# Designing a minibinder against a Bradyrhizobium DUF2190 protein

The target is a DUF2190 family protein from an unclassified Bradyrhizobium.

Target sequence: MRSMLSKGRNLTVPAITTAVVGGQAVKYGSLFGIIEADTAVGDDAVLVRNGVFSDQPKDTAAAWTFGDVIYWDDTAKKFTKTATNNLRVGYAVAAALQADTMGTVVLGVDTV

Starting binder: DIILEQINDYEGSPIYYFFIYFDGNLIGLVEFDIDTLRYRFYEKIPISSEQRRQVERLLRRIA

Predicted complex (target, then binder):
């Protein structure tokens, strides 16, 4: 896992319908996590549910401060501070400038 | 004064995440693996060796 900074709990998602790459954040229904390795259509993907992940796609709506609550925008495929219509997924664990397109998050925390 | 705020559910994972507060200020995050007794720190502001030892002592009490 190229962007994984720590290990977390994994799940297997069988027979995926869209190809994914390792380090990609995905939402499969109510399941959210980071893809462990490049996975082709029809293969089983491994979804890493917990951990600290760097180089994750960030929207440019706001700067991040360490400890900010972070959501996943499944339409834009980006992490965001905007709560409305987005899935709460974790916290920022590094600062990022408003214009930055990448950020670092801790996932698998207080997601329900 | 060090306070740890657990920010994840313990059940189903050996990896625990705590926000670290010193005198009421967020200074970082610690990742604690209860299977290996390993700690990894992510700093908002520099965490001293004494503060790190205090965090580790508190976490070993819950392992």
């Amino acid at each position: 896992m190229r962007s994984m900074l720590s290990k977390g709990r994994n799940l297997t998602v069988p027979a995926i319908t869209t190809a994914v790459v390792g380090g990609q954040a995905v939402k499969y229904g109510s399941l959210f996590g980071i893809i462990e390795a490049d996975t082709a259509v029809g293969d089983d993907a491994v979804l890493v549910r917990n951990g600290v992940f760097s180089d994750q796609p960030k929207d440019t709506a706001a700067a991040w401060t360490f400890g900010d609550v972070i959501y996943w925008d499944d339409t834009a495929k980006k992490f965001t501070k905007t709560a409305t219509n987005n899935l709460r997924v974790g916290y920022a664990v590094a600062a990022a400038l408003q214009a930055d397109t990448m950020g670092t998050v801790v996932l698998g925390v207080d997601t329900v | 004064d060090i306070i740890l705020e657990q920010i994840n559910d313990y059940e189903g994972s050996p990896i625990y995440y705590f926000f670290i507060y010193f005198d009421g200020n967020l200074i970082g995050l610690v990742e604690f693996d209860i299977d290996t007794l390993r700690y990894r720190f992510y700093e908002k502001i520099p965490i001293s060796s004494e503060q790190r030892r205090q965090v580790e002592r508190l976490l070993r009490r819950i392992a």

All structures and binding effects here are computational predictions, not experimental measurements.

## Step 1: E31M + Y42E

E31M + Y42E in the binder is expected to lower affinity sharply. Met31 packs against target Val52, which Glu31 only grazes. However, Tyr42 covers both target Val52 and Phe66, while Glu42 keeps only Phe66. A carboxylate plausibly suits this hydrophobic patch poorly, though the two mutations are not separated. The starting binder remains the working design.

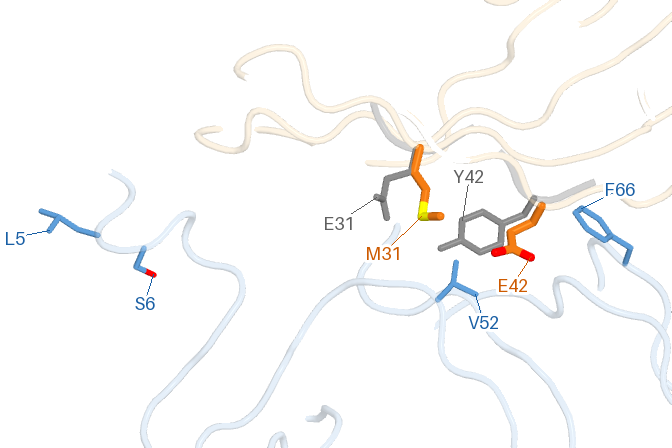
E31M + Y42E near target Val52 and Phe66, with old side chains gray, new ones orange and target residues blue. In every panel, a dashed line is a polar contact in that particular model; only those that persist from model to model count as bonds in the text.

## Step 2: E31R

E31R weakens the predicted interaction. Arg31 finds no stable partner, the binder shifts, and its Asn8 loses target Val109. The long, positive side chain may fit poorly beside target Val52. Glu31 stays.

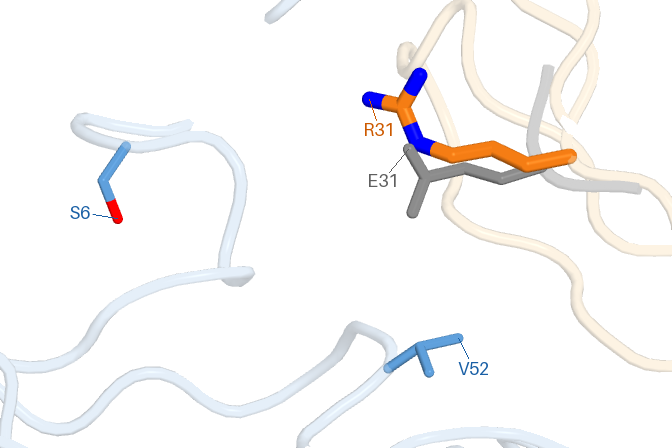
E31R beside target Ser6 and Val52.

## Step 3: Y10F

With Y10F, modelled binding holds steady. The binder's Tyr10 has no consistent contact, whereas Phe10, lacking the hydroxyl, lies against target Gly8, Arg9, Arg49 and Asn50. The extra packing brings no clear benefit, and Tyr10 stays.

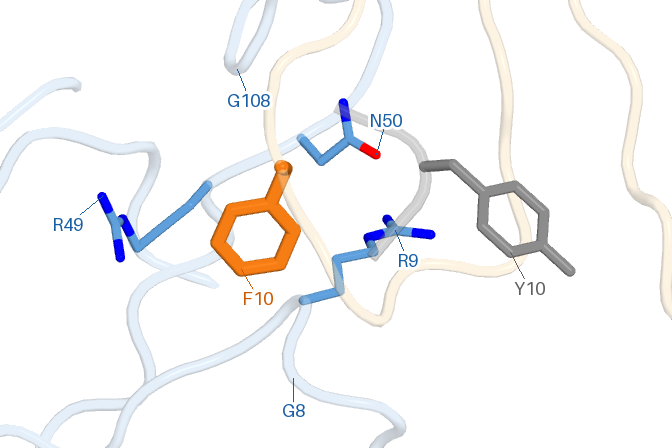
Y10F near target Gly8, Arg9, Arg49 and Asn50, with the old binder superimposed on the new pose.

## Step 4: Y17M + G28W

Y17M + G28W probably impairs binding severely, and no reliable bound arrangement emerges. In the working design, Tyr17 rests on target Gly51, Val52, Val106 and Val109, while Gly28 brushes target Phe66. Losing the ring or crowding the glycine site could be responsible. Both mutations are dropped.

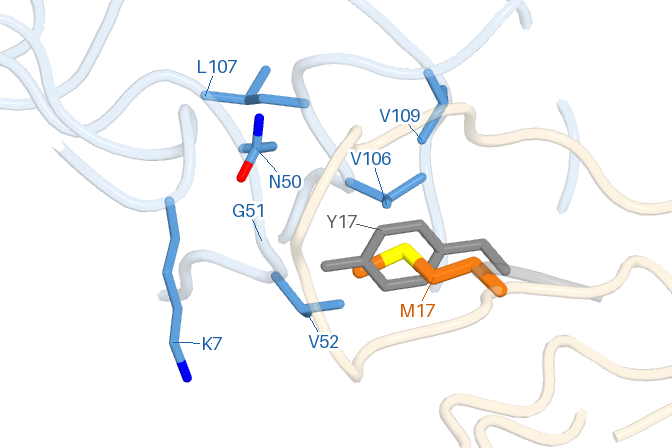
Y17M among target Gly51, Val52, Val106 and Val109.

## Step 5: Y42W

In predicted binding, the Y42W variant is essentially unchanged. Trp42 covers target Val52 and Phe66 just as Tyr42 does, suggesting that either aromatic ring serves this patch. Tyr42 is retained.

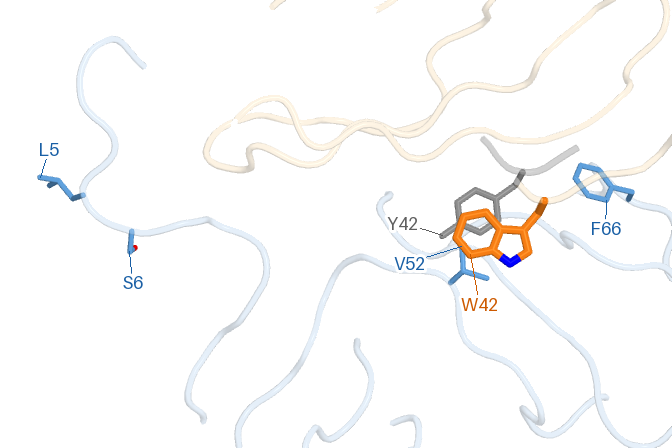
Y42W against target Val52 and Phe66.

## Step 6: Y17N + E31I

When Y17N + E31I is applied, binding should stay about level. Asn17 trades the ring's packing for hydrogen bonds to target Asn50 and the Leu107 backbone, while Ile31 only skims target Ser6, Val52 and Val106. The binder's Asn8 moves from target Val109 to Asn50 and Gly108, and its Ile7 loses Val109 and a backbone hydrogen bond to Asp110. Polar contacts may offset the lost packing. Neither mutation is kept.

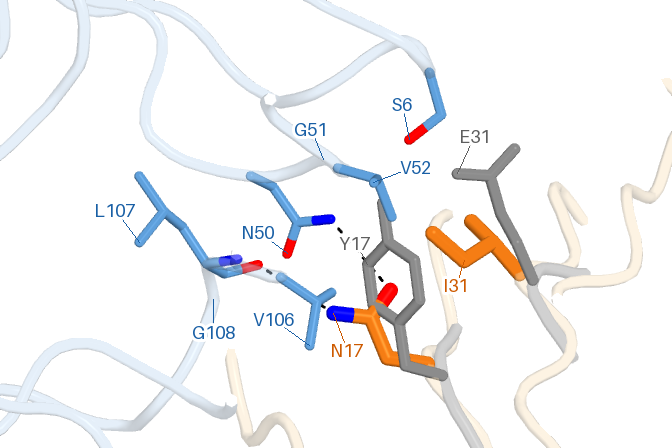
Y17N + E31I near target Asn50, Val52, Val106 and Leu107.

## Step 7: I7L + N8D

I7L + N8D is expected to raise affinity. Like Ile7, Leu7 packs on target Tyr91 and Val109, but it also lies against Asp110 and Thr111. The backbone hydrogen bond to Asp110 passes from binder position 7 to Asp8, which touches target Val112 instead of Val109. The binder's Gln6 also gains Val112, and its Asp9 hydrogen-bonds to target Asn50. A closer fit along the target's C-terminal tail may explain the gain. Both mutations enter the working design.

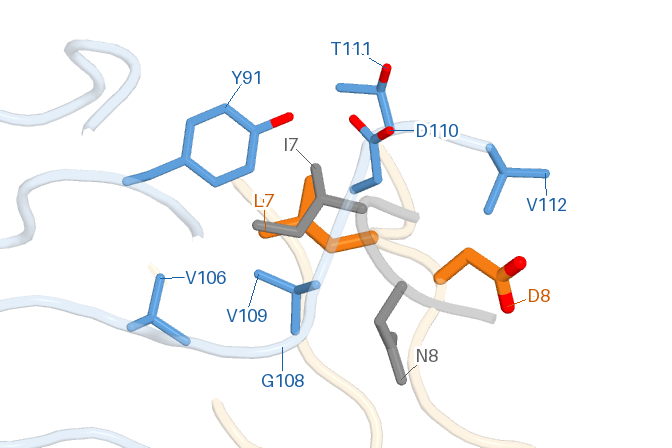
I7L + N8D alongside target Tyr91 and Val109 through Val112.

## Step 8: E11D

E11D weakens the computed interaction. The binder's Glu11 makes a backbone hydrogen bond to target Arg9, whereas Asp11 simply packs on target Gly8. Hydrogen bonds from binder Asp9 and Tyr10 to target Asn50 and Arg49 also disappear. The charge is the same, so the shorter side chain probably unsettles the loop. Glu11 stays.

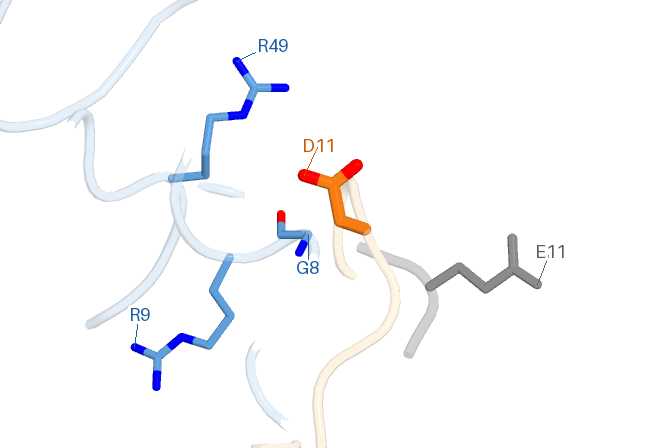
E11D near target Gly8, Arg9 and Arg49.

## Step 9: L7V + Y42L

With L7V + Y42L, modelled binding deteriorates greatly. The smaller Val7 gives up Leu7's hold on the target's tail and hardly reaches Tyr91. Leu42 keeps target Val52 but exchanges Phe66 for Val93. The binder shifts, and its Gln6 and Asp8 lose their tail contacts too. Either mutation could be responsible, and both are discarded.

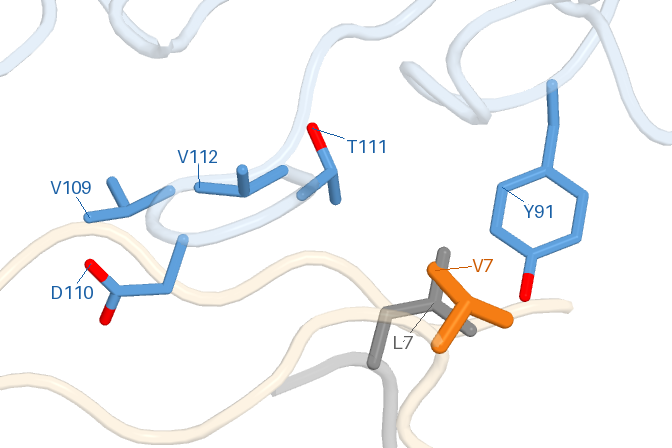
L7V near target Tyr91 and Val109 through Val112.

## Step 10: Y10E + I15W

Y10E + I15W probably impairs binding. In the working design, Tyr10 now hydrogen-bonds to target Arg49 and packs on Arg49 and Gly108. Glu10 instead sits near target Asp110, where like charges may repel. Trp15 reaches target Lys7 and Gly8, while Ile15 has no lasting contact, but binder Tyr17 loses target Gly51 and Val52. The pair is not adopted.

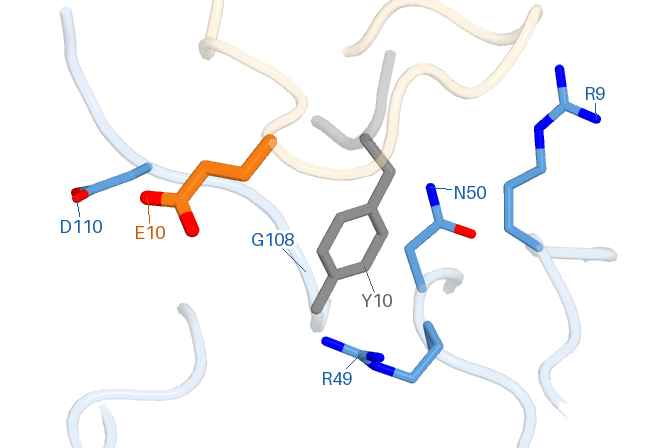
Y10E near target Arg49, Gly108 and Asp110.

## Step 11: F19M + G28M

In predicted binding, the F19M + G28M variant is heavily impaired. Phe19 spans target Phe66, Gly67 and Tyr91, but Met19 keeps only Tyr91. Met28, like Gly28, scarcely meets Phe66. Binder Leu29 gains target Val93, while binder Gln6, Tyr10 and Tyr42 lose target Val112, Arg49 and Phe66, respectively. A flat ring may bridge the target's aromatics better, although filling the glycine site could also hurt. Neither mutation is kept.

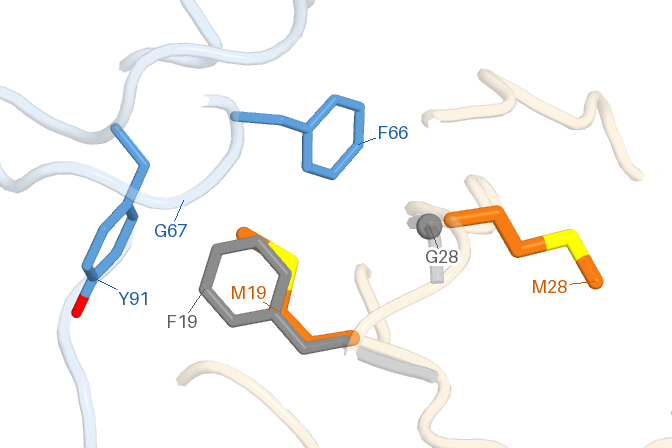
F19M + G28M near target Phe66, Gly67 and Tyr91.

## Step 12: Y16P

When Y16P is applied, binding should strengthen. Tyr16 has no persistent contact, whereas Pro16 packs against target Ser6 and Lys7. Proline restricts the backbone and may hold this loop in a suitable shape.

The binder also shifts: its Leu7 gains target Val106 and loses Thr111, and the backbone hydrogen bond from its Asp8 moves from target Asp110 to Val109. Binder Gln6 leaves target Val112, and binder Glu5 approaches the like-charged Asp110. Pro16 joins the working design.

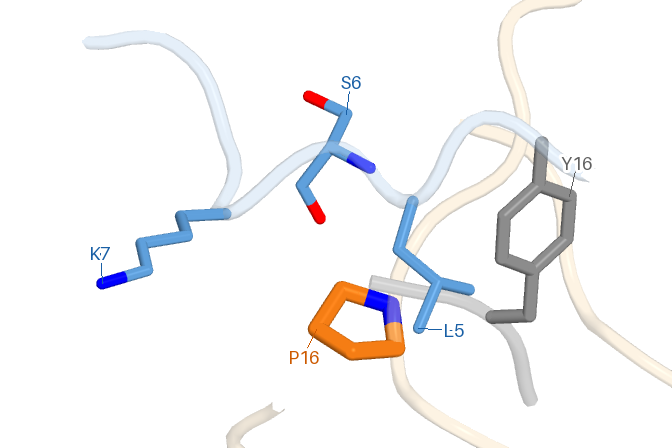
Y16P beside target Leu5, Ser6 and Lys7.

## Step 13: D8N + K44A

D8N + K44A is expected to leave affinity about the same. Asn8 preserves the backbone hydrogen bond to target Val109. Ala44 still touches target Phe66, suggesting that lysine's length and charge are dispensable there. Binder Pro16 loses target Lys7, and the working design stays as it is.

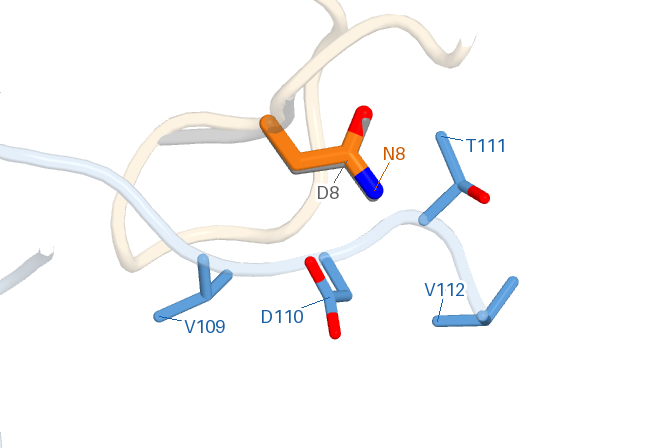
D8N near target Val109 and Asp110.

## Step 14: Y10N + Y42R

Y10N + Y42R drastically weakens the predicted interaction, leaving no trustworthy model of the complex. In the working design, Tyr10 hydrogen-bonds to the target's Val89 backbone and packs on Val89, Gly108 and Val109, while Tyr42 covers target Val52 and Phe66. Replacing both rings with polar groups plausibly removes two anchors, though their shares are unknown. Both tyrosines stay.

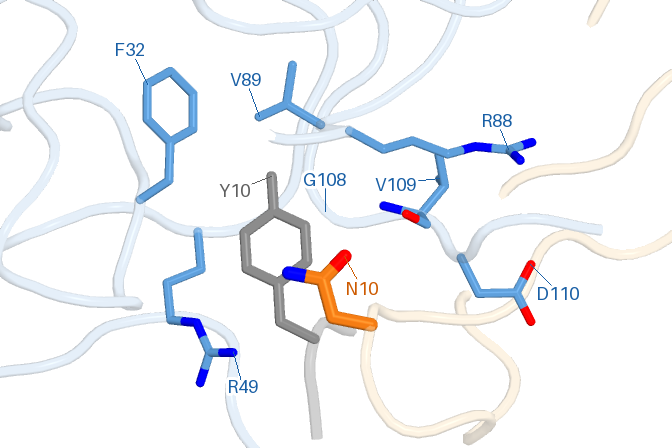
Y10N near target Val89, Gly108 and Val109.

## Step 15: L29F

With L29F, modelled binding holds steady. Leu29 contacts target Phe66 and Val106, and the larger Phe29 adds Val52 and Val93. Binder Phe19 gains target Gly67 and Val93, while binder Leu7 loses target Asp110. Leucine apparently supplies enough hydrophobic surface already, and it is retained.

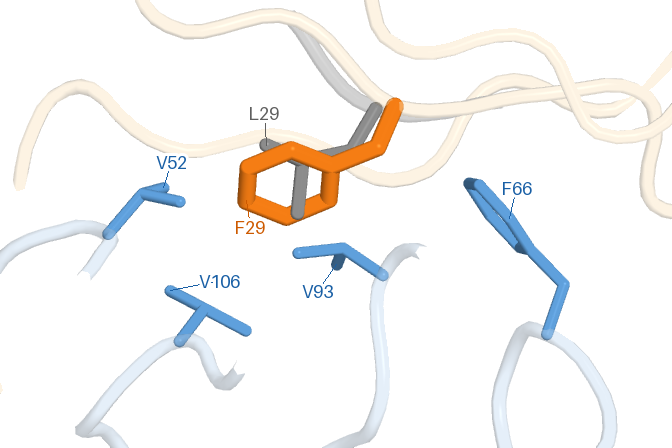
L29F among target Val52, Phe66, Val93 and Val106.

## Step 16: D8N

D8N alone probably makes no real difference to binding. Asp8 and Asn8 form the same hydrogen bond to target Val109, and because it runs between backbones, the side-chain charge likely matters little. This hints that Leu7 contributes more in step 7, although the binder has since shifted. Asp8 stays.

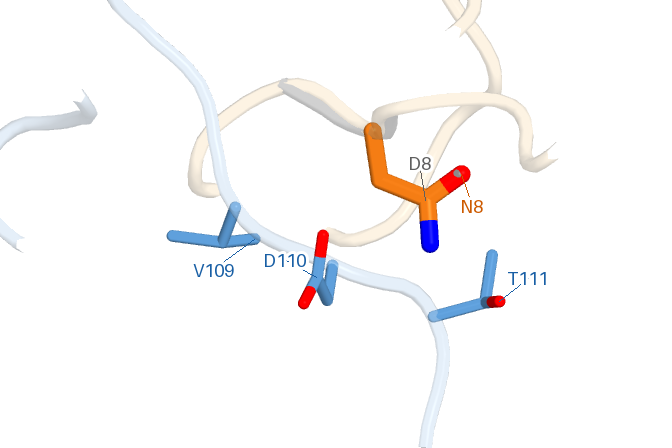
D8N beside target Val109, Asp110 and Thr111.

## What the target wants from a binder

The best design comes from step 12 and carries I7L + N8D + Y16P. It is predicted to bind far better than the starting binder, with a confidently modelled interface.

Final binder: DIILEQLDDYEGSPIPYFFIYFDGNLIGLVEFDIDTLRYRFYEKIPISSEQRRQVERLLRRIA

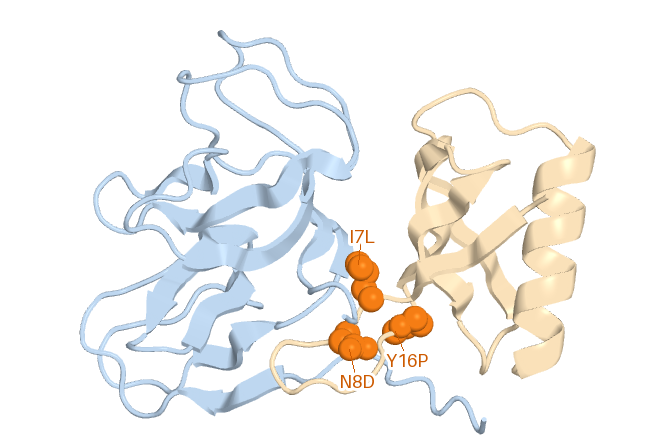
The final complex, with the target pale blue, the binder pale orange and the mutated side chains as orange spheres.

The predictions favor hydrophobic cover over target Val52, Phe66, Tyr91 and Val106, supplied by binder Tyr17, Phe19, Leu26, Leu29 and Tyr42. Position 42 accepts tyrosine or tryptophan, and position 29 leucine or phenylalanine. Phe19 appears worth preserving, while position 17 can take a hydrogen-bonding asparagine, at least alongside Ile31.

Near the target's tail, the models favor leucine at binder position 7, a backbone hydrogen bond from Asp8 or Asn8, and an aromatic ring at 10. Proline suits position 16, against target Ser6 and Lys7, and binder Phe18, Phe32, Ile34 and Ile62 surround target Leu5. Acidic residues meet the target's positive charges: binder Glu11 pairs with Arg9 and Arg49, and binder Asp33 and Asp35 with Lys7.

The predictions argue directly against aspartate at binder position 11 and arginine at 31. They also disfavor valine at 7, polar replacements for the ring at 10, bulk at 28, and non-aromatic residues at 19 or 42, although each of these is tested only alongside another mutation.